User: The target is the putative aminoacrylate peracid reductase RutC.

Target sequence: MKRENILTGSPWEDKMGYCRAVRIGNIIEVSGTVAIVDGDKVKADDAFAQTINILERVEKVLEDLNVGMKDVIRTRIFTTNVDTFEDVARAHASFFKDIKPTTGFYGINQLVSPDYLVEIEFTAVLQ

Starting minibinder: RLRLRRLRMAANLKVKSRKIFPKDNPATFTFSDGAKVVLLTRTAIFYDPDGKPEGAARYKKPVENIDESDAELALEVARAFLAQ

Predicted complex (target, then binder):
């Protein structure tokens, strides 16, 4: 199978040695994604908006690969505050209510910045 | 009743203020009742007057350039959530 690495030009892709996504055949893995936290539109204390922003960003990455959110079979959700579960779940459902990927929801101590409440990994499989 | 009150709020809803971030495409619209809509590129987020995220609505296609006409989109989103 042919491996394709998808890069977005983030400086950390070179520094850490990672891709935005990797495609091998019909399997696509998308790196853990956090929100772009910017004050008034996606605030540090708003897990709902952070999750929506993550989902939009990943939908764009997949779309550029000719892959849809309908092809997502797995999400892994990491949060620094498990009390955000209902907000994150409702945001996740905005994109996935009819797709229903397998999903895990995990509390962790920290993400790379205290501004981030949520990070999500995605696996897609083309039919 | 709460449903009737929300329908009356929707009918009288006016944009009170807004923040637009043209380079990033999102915009924030605050309404006369204290509710807020944030327009992201693919999704609108509705916040009730108490500041709680109530839900989100996905656009049929991305909104690349948010401007004055998007106040009508923000109003439509707010009215739809208030009418639930």
């Amino acid at each position: 199978m042919k491996r394709e690495n998808i890069l977005t030009g983030s400086p950390w892709e070179d520094k850490m040695g990672y891709c935005r996504a990797v495609r091998i055949g019909n399997i696509i893995e998308v790196s853990g994604t956090v929100a772009i936290v910017d004050g008034d539109k996606v605030k540090a204390d708003d897990a709902f908006a952070q999750t929506i922003n993550i989902l939009e960003r990943v939908e764009k990455v997949l779309e550029d690969l000719n892959v849809g959110m309908k092809d997502v079979i797995r999400t892994r959700i990491f949060t620094t505050n498990v009390d955000t579960f209902e907000d994150v779940a409702r945001a996740h459902a905005s994109f996935f209510k009819d797709i229903k990927p397998t999903t895990g929801f995990y509390g962790i101590n920290q993400l790379v910045s205290p501004d981030y409440l949520v990070e999500i990994e995605f696996t897609a499989v083309l039919q | 009743r709460l449903r009737l009150r929300r329908l009356r709020m929707a009918a009288n809803l006016k944009v009170k203020s807004r923040k637009i971030f043209p380079k990033d495409n999102p915009a924030t619209f605050t309404f006369s009742d204290g509710a807020k809509v944030v327009l992201l590129t693919r999704t609108a987020i509705f916040y009730d007057p108490d500041g709680k995220p109530e839900g989100a609505a996905r656009y049929k296609k991305p909104v690349e350039n948010i401007d004055e006409s998007d106040a009508e989109l923000a109003l439509e989103v707010a009215r739809a959530f208030l009418a639930q």

Reply: All structures and binding effects described here are computed predictions, not laboratory measurements.

User: What does T41N+R42I do to binding?

Reply: It impairs predicted binding, so the starting design remains the template. In a binder loop, Arg42 forms salt bridges with target Glu59 and Glu63 and lies against Glu56 and Lys60. Isoleucine keeps only the Glu56 contacts. Binder position 41 just grazes Glu56 either way, making the lost charge pairing the likelier cause.

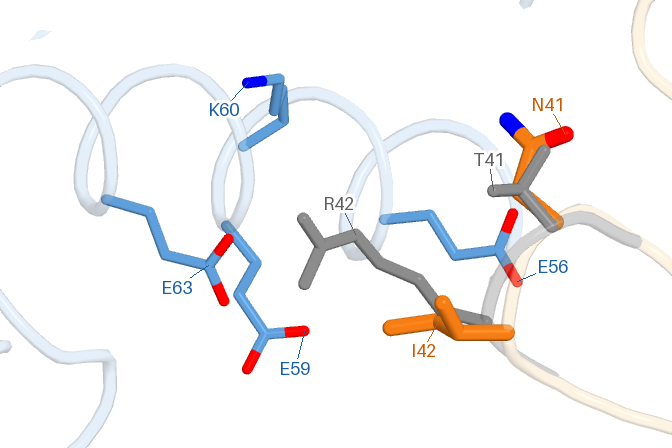
T41N+R42I near target Glu56, Glu59, Lys60 and Glu63, with old side chains gray, new ones orange and target residues blue. These views use one predicted model apiece and draw its polar contacts as dashes; some don't hold up in repeat predictions, and the text doesn't count them.

User: Does A56L+R58M lose or gain affinity relative to the template?

Reply: It loses a great deal of predicted affinity and is dropped. On the binder's fifth strand, Ala56 nestles against target Phe48 and Ile52, while Arg58 pairs with target Glu59 and touches Phe95. The variant cannot be placed reliably. Leucine may crowd a snug site, and methionine lacks arginine's charge, but the effects cannot be separated.

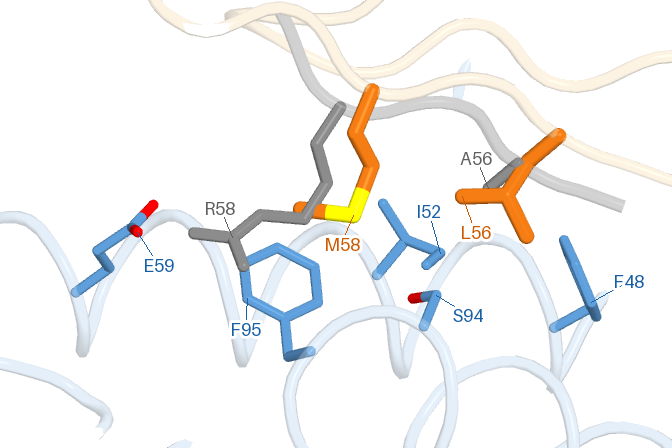
A56L+R58M beside target Phe48, Ile52, Glu59 and Phe95.

User: Would D24A+Y47R+R58K be a gain or a loss?

Reply: A large predicted loss, so the template stays. Binder Asp24 and Arg58 form salt bridges with target Lys41 and Glu59, respectively, and binder Tyr47 hydrogen-bonds to target Asp46. The mutations alter all these polar contacts at once, and without a dependable pose, none can be singled out.

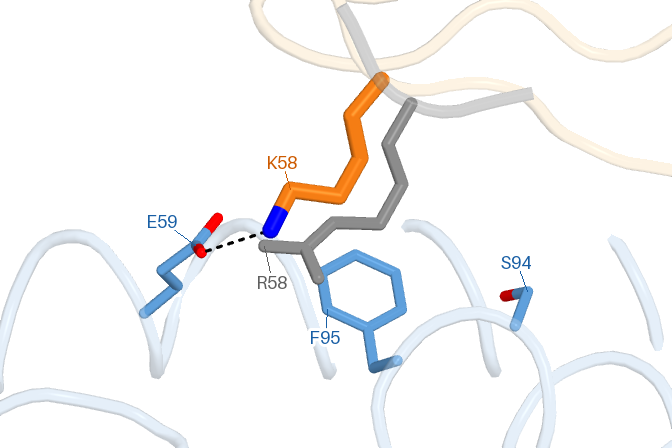
R58K with target Glu59, Ser94 and Phe95.

User: In the model, does K19Y+R42K+E54R tighten or loosen the complex?

Reply: It loosens the modelled complex and is discarded. The new geometry is uncertain, but tyrosine cannot reproduce binder Lys19's salt bridge to target Asp40, and lysine may span the target's glutamates less well than Arg42. Binder Glu54 has a backbone hydrogen bond with target Arg90, where another arginine could bring repulsion.

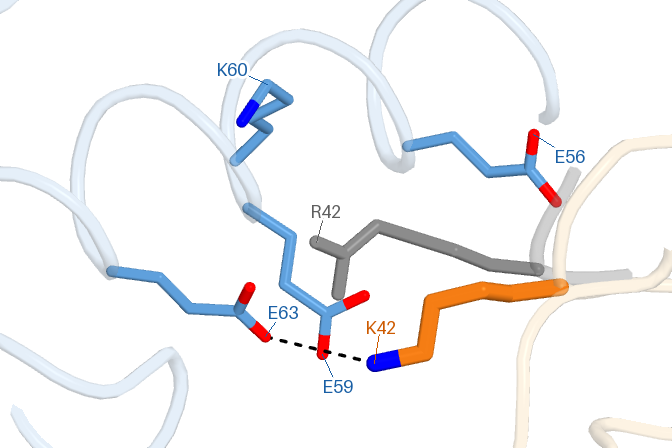
R42K facing target Glu56, Glu59, Lys60 and Glu63.

User: A colleague asks whether R42I+A56F binds more poorly or more strongly than the template. Which is it?

Reply: Far more poorly, by prediction, and it is not kept. No trustworthy pose emerges. Isoleucine again removes the charge that binder Arg42 offers target Glu59 and Glu63, while phenylalanine may be too bulky for alanine's place against target Phe48 and Ile52.

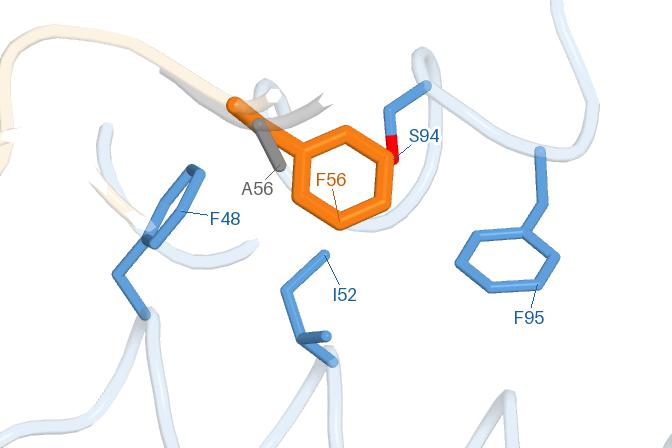
A56F among target Phe48, Ile52, Ser94 and Phe95.

User: What would you expect from K36Q+A56V?

Reply: Expect weaker binding, leaving the template unchanged. Glutamine removes binder Lys36's positive charge from beside target Lys43, which ought to help, and binder Val56 still meets target Phe48 and Ile52. These contacts do not explain the decline, although valine's branching might fit less comfortably.

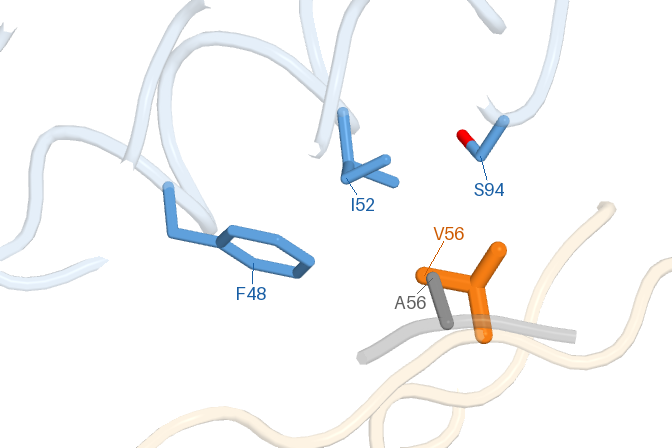
A56V next to target Phe48, Ile52 and Ser94.

User: How does G55P+A56V affect binding?

Reply: It severely impairs predicted binding and is set aside. Binder Gly55 only brushes target Phe48 and Arg90, but proline restricts the backbone and removes an amide hydrogen. That could distort the fifth strand and compound any cost of valine, though the variant's placement is too uncertain to tell.

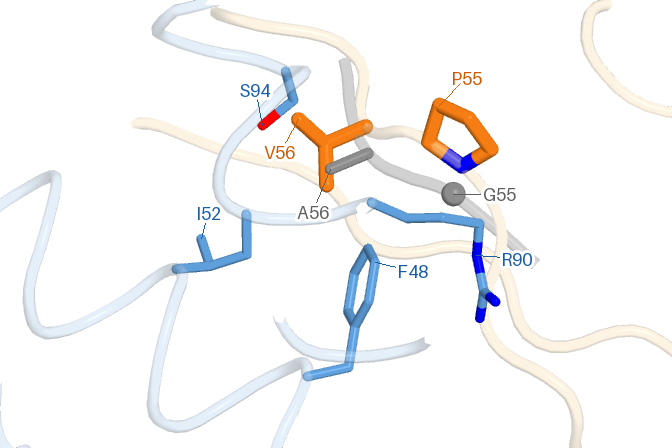
G55P+A56V with target Phe48, Ile52, Arg90 and Ser94.

User: Does T41S+I66F lose or gain affinity?

Reply: It gains predicted affinity and becomes the template. Binder Ser41 hydrogen-bonds to target Glu56, which threonine hardly reaches, although binder Thr43 loses its packing against that glutamate. The smaller serine may orient its hydroxyl more freely. Binder loop position 66 has no lasting target contact before or after, but an indirect contribution remains possible.

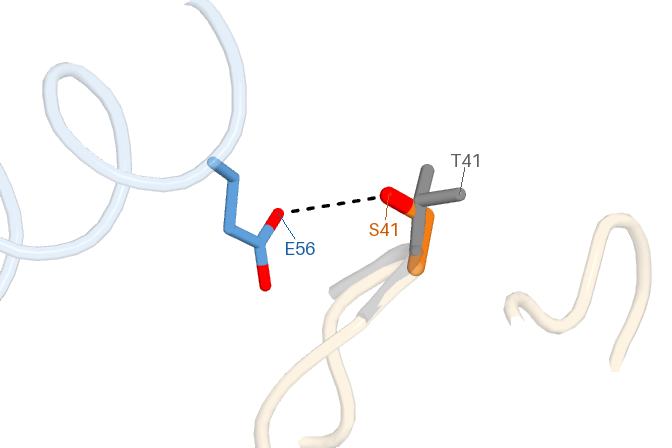
T41S beside target Glu56.

User: Would P26Y+R58N be a gain or a loss?

Reply: Neither; predicted binding is comparable, and the template stays. Binder Tyr26 rests on target Lys41 as proline does. Binder Asn58 gives up the salt bridge to target Glu59, but keeps contact with Phe95 and hydrogen-bonds to the Ser94 backbone. Nearby contacts around target Asp40 and Lys41 also shift. The bridge therefore seems dispensable when other interactions compensate.

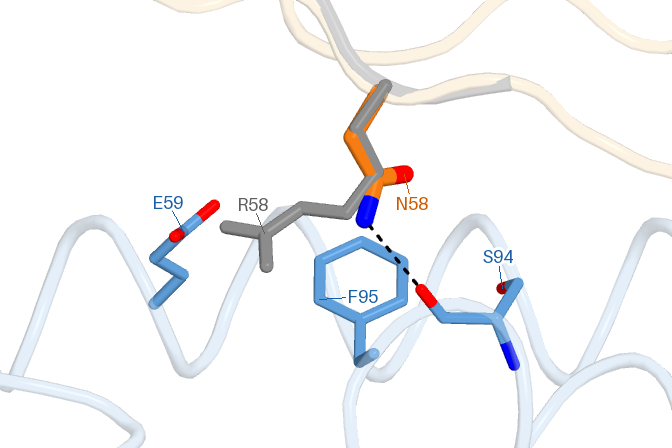
R58N near target Glu59, Ser94 and Phe95.

User: Does D24W+P53L tighten or loosen the modelled complex?

Reply: It loosens the modelled complex greatly and is rejected. Tryptophan cannot supply binder Asp24's salt bridge to target Lys41. In another binder loop, Pro53 sits against target Phe48 and has a backbone hydrogen bond with Arg90, an arrangement its rigid ring may support. With no reliable pose, either mutation could be responsible.

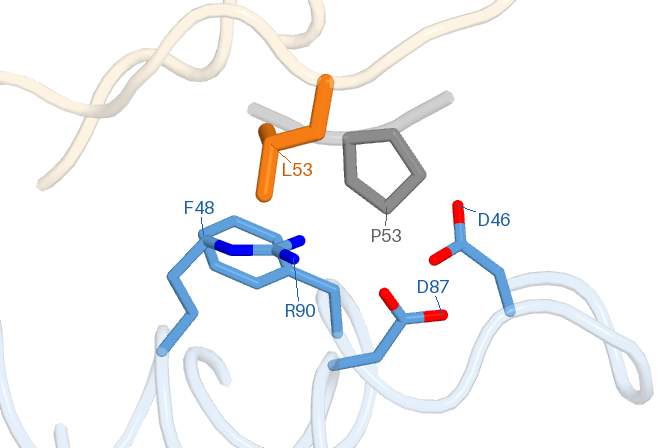
P53L with target Asp46, Phe48, Asp87 and Arg90.

User: My colleague wonders how P26M+V38T+A71E compares with the template. What is your view?

Reply: It is predicted to bind more strongly and becomes the template. On the binder's second strand, Met26 retains proline's contact with target Lys41, and binder Asp24 now packs against that lysine too. Flexible methionine may suit the lysine's hydrocarbon stem. Binder positions 38 and 71 make no persistent target contact either way, so the source of the gain is unresolved.

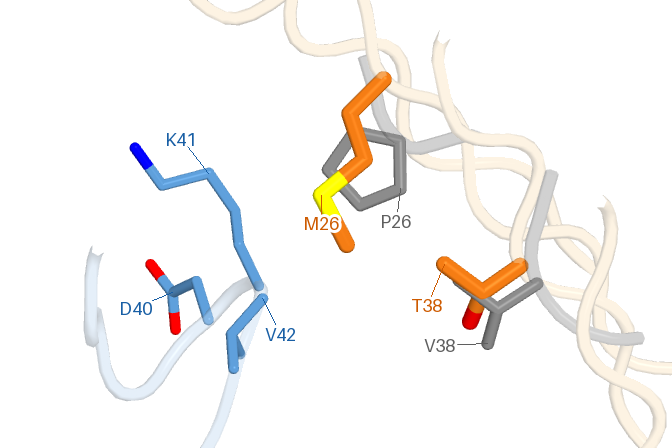
P26M+V38T with target Asp40, Lys41 and Val42.

User: What would you expect if F21Y+L40Y were applied?

Reply: Expect stronger binding, and both mutations join the template. On the binder's first strand, Tyr21 keeps a ring against target Lys41 and adds a hydrogen bond to Asp40. Binder Tyr40 trades leucine's contact with target Glu56 for packing on Val42 and a hydrogen bond to the Lys41 backbone. A ring bearing a hydroxyl plausibly suits this target loop, which offers both carbon surface and polar partners.

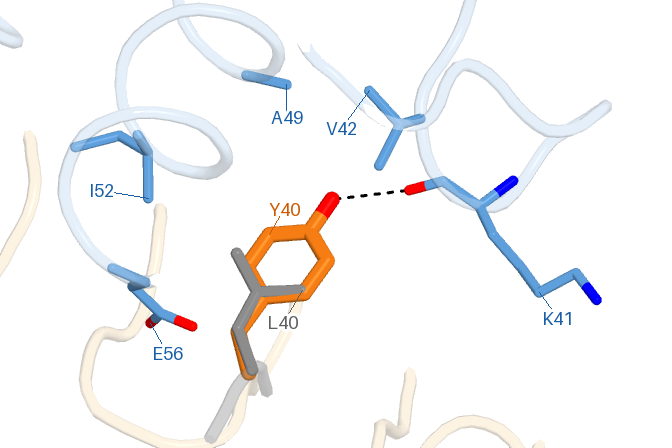
L40Y among target Lys41, Val42, Ala49, Ile52 and Glu56.

User: What does Y21I+R42W do to binding?

Reply: It sharply impairs predicted binding, so the template holds. Binder Ile21 touches target Asp40 but loses the hydrogen bond and the Lys41 contact. Binder Trp42 retains the contacts with target Glu56, yet loses those with Glu59, Lys60 and Glu63. Hydrophobic bulk appears a poor substitute for matched polar groups.

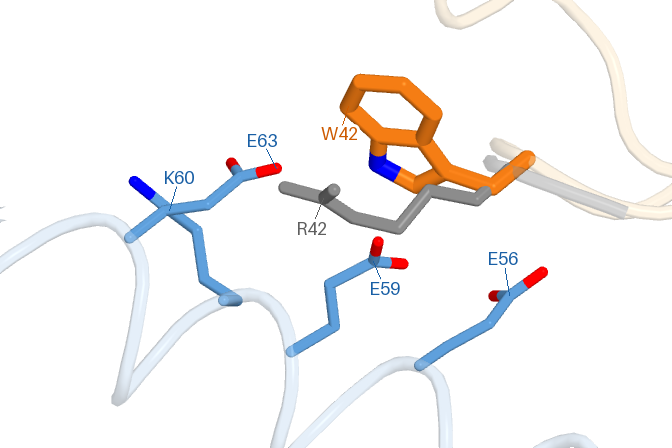
R42W facing target Glu56, Glu59, Lys60 and Glu63.

User: Does T43S+A56Y lose or gain affinity against the template?

Reply: It loses predicted affinity heavily and is dropped. Binder Tyr56 reaches target Ser94 and Phe95 as well as Phe48 and Ile52. However, binder Ser43 lacks threonine's packing on target Ile52 and its backbone hydrogen bond with Glu56, and binder Tyr40 and Arg42 also lose packing. The large ring may wedge the surfaces apart, gaining local contacts at the expense of others.

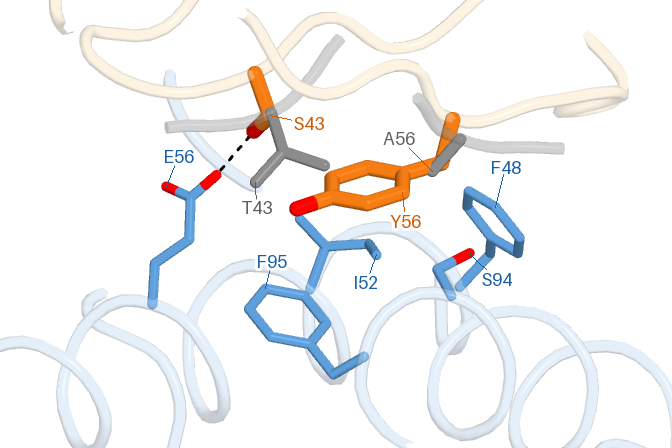
T43S+A56Y with target Phe48, Ile52, Glu56, Ser94 and Phe95.

User: Would S41K+R58M be a gain or a loss for binding?

Reply: A large computed loss, and neither is kept. Binder Met58 still touches target Phe95 but cannot form the Glu59 salt bridge. Binder Ser41 only skims target Glu56 in this template, and its lysine replacement skims Glu56 and Lys60. Meanwhile binder Arg42 loses its Lys60 packing and Glu63 salt bridge, perhaps because the new neighbouring charge disturbs the loop.

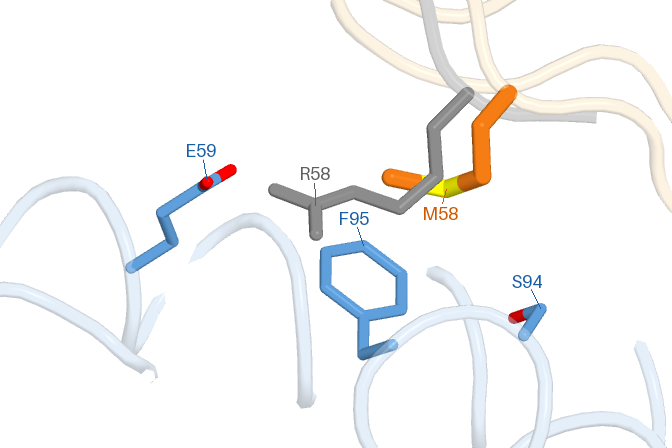
R58M beside target Glu59, Ser94 and Phe95.

User: In the model, does T43Y+R58Y tighten or loosen the complex?

Reply: The modelled complex is much looser, so the template is unchanged. On the binder's fourth strand, compact Thr43 fits against target Ile52 while hydrogen-bonding to Glu56. Tyrosine may be too large there, and replacing binder Arg58 also removes a charged partner for target Glu59. The variant's pose is too doubtful to confirm either explanation.

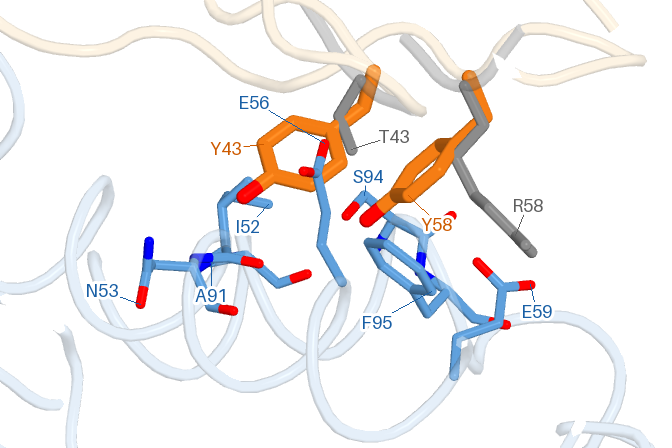
T43Y+R58Y laid onto the template's pose, near target Ile52, Glu56, Glu59 and Phe95.

User: A colleague asks whether T43S+K60R+D70N binds more strongly or more poorly. What do you think?

Reply: More poorly in the prediction, and it is not adopted. Binder Ser43 keeps the hydrogen bonds to target Glu56 but loses the Ile52 contact, suggesting that threonine's methyl group matters. Binder Tyr40 shifts from target Val42 toward Ile52 and Glu56, and binder Tyr21 loses its hydrogen bond to target Asp40. Binder positions 60 and 70 have no steady contacts, though they could act indirectly.

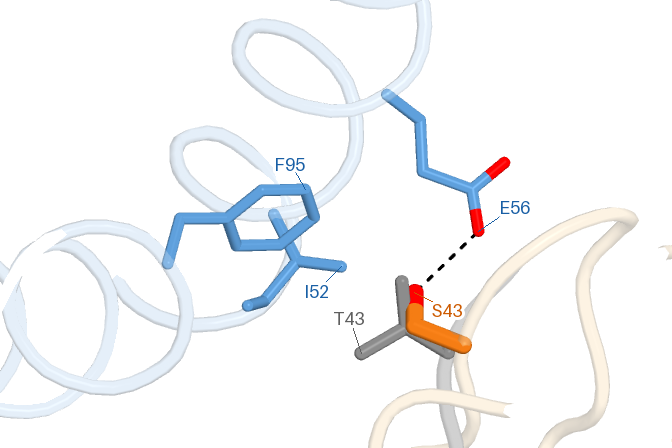
T43S with target Ile52, Glu56 and Phe95.

User: What would you expect from Y21F+Y40L+S41T?

Reply: Expect weaker binding, so the template stands. Restoring these starting residues removes the tyrosines' hydrogen bonds to target Asp40 and the Lys41 backbone, along with the Val42 packing. Binder Lys19 also loses its salt bridge to Asp40. Binder position 41 has only a glancing contact either way, which points toward the tyrosines as the larger influence.

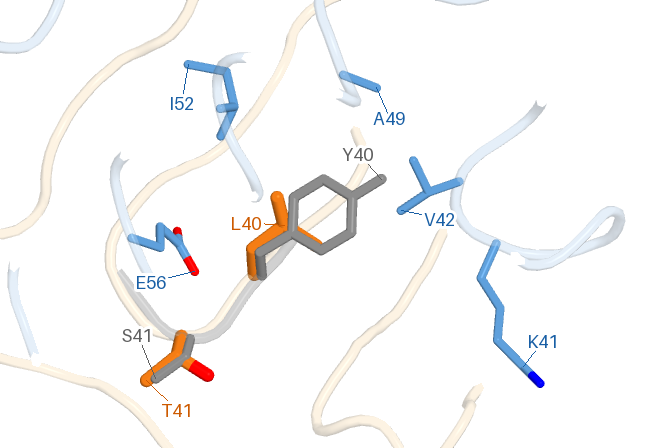
Y40L+S41T near target Lys41, Val42, Ile52 and Glu56.

User: How does Y21N+Y40L affect binding?

Reply: It impairs predicted binding and is discarded. Binder Asn21 scarcely reaches target Asp40 and no longer covers Lys41, so polarity without tyrosine's length seems insufficient. Binder Leu40 returns to target Glu56, giving up the Lys41 and Val42 contacts. This step does not separate the two losses.

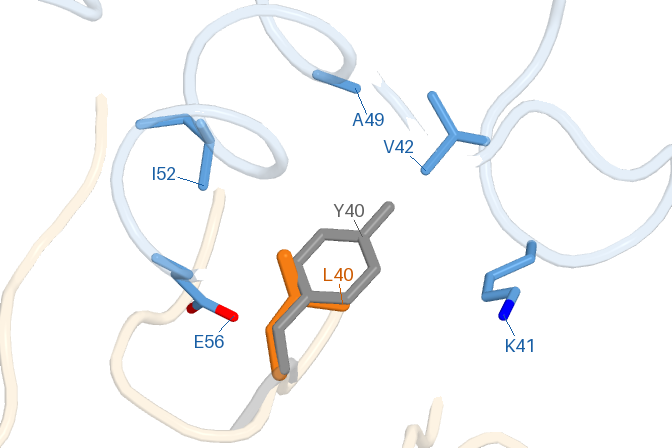
Y40L among target Lys41, Val42, Ala49, Ile52 and Glu56.

User: Which design is best overall?

Reply: The template carrying F21Y+P26M+V38T+L40Y+T41S+I66F+A71E. It is predicted to bind far better than the starting design, with a confidently modelled interface.

Final sequence: RLRLRRLRMAANLKVKSRKIYPKDNMATFTFSDGAKVTLYSRTAIFYDPDGKPEGAARYKKPVENFDESDEELALEVARAFLAQ

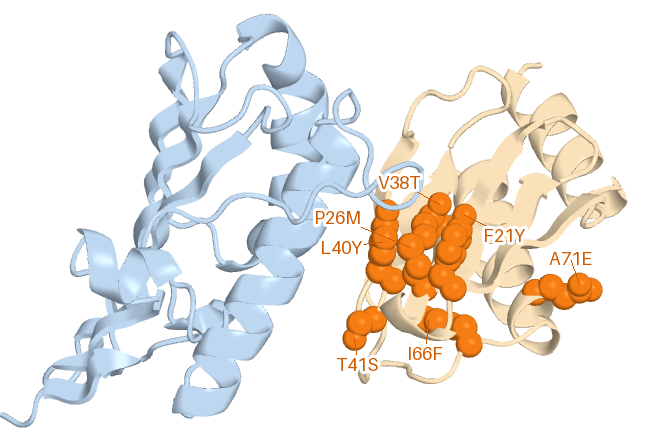
The final complex, with the target pale blue, the binder pale orange and side chains that differ from the start as orange spheres.

User: What does this target want from a binder?

Reply: The predictions favor compact side chains against the target's helical hydrophobic patch at Phe48, Ala49 and Ile52, which binder Thr43, Ile45, Pro53 and Ala56 cover. Beside it, target Glu56, Glu59 and Glu63 suit hydrogen-bond donors and positive charge, supplied by binder Thr43 and Arg42. Binder position 58 appears to accept arginine or asparagine, each combining a polar interaction with contact on target Phe95.

At the target loop spanning Asp40 to Val42, the predictions favor binder Tyr21 and Tyr40 together, for both packing and hydrogen bonding. Binder Lys19 and Asp24 add salt bridges there, Met26 adds packing, and Tyr47 engages target Asp46.

They disfavor replacing binder Arg42, enlarging Ala56, resizing Thr43, removing the added tyrosines, or altering the backbone-shaping Pro53 and Gly55. Because every step combines mutations, these preferences are inferences, firmest where a pattern recurs.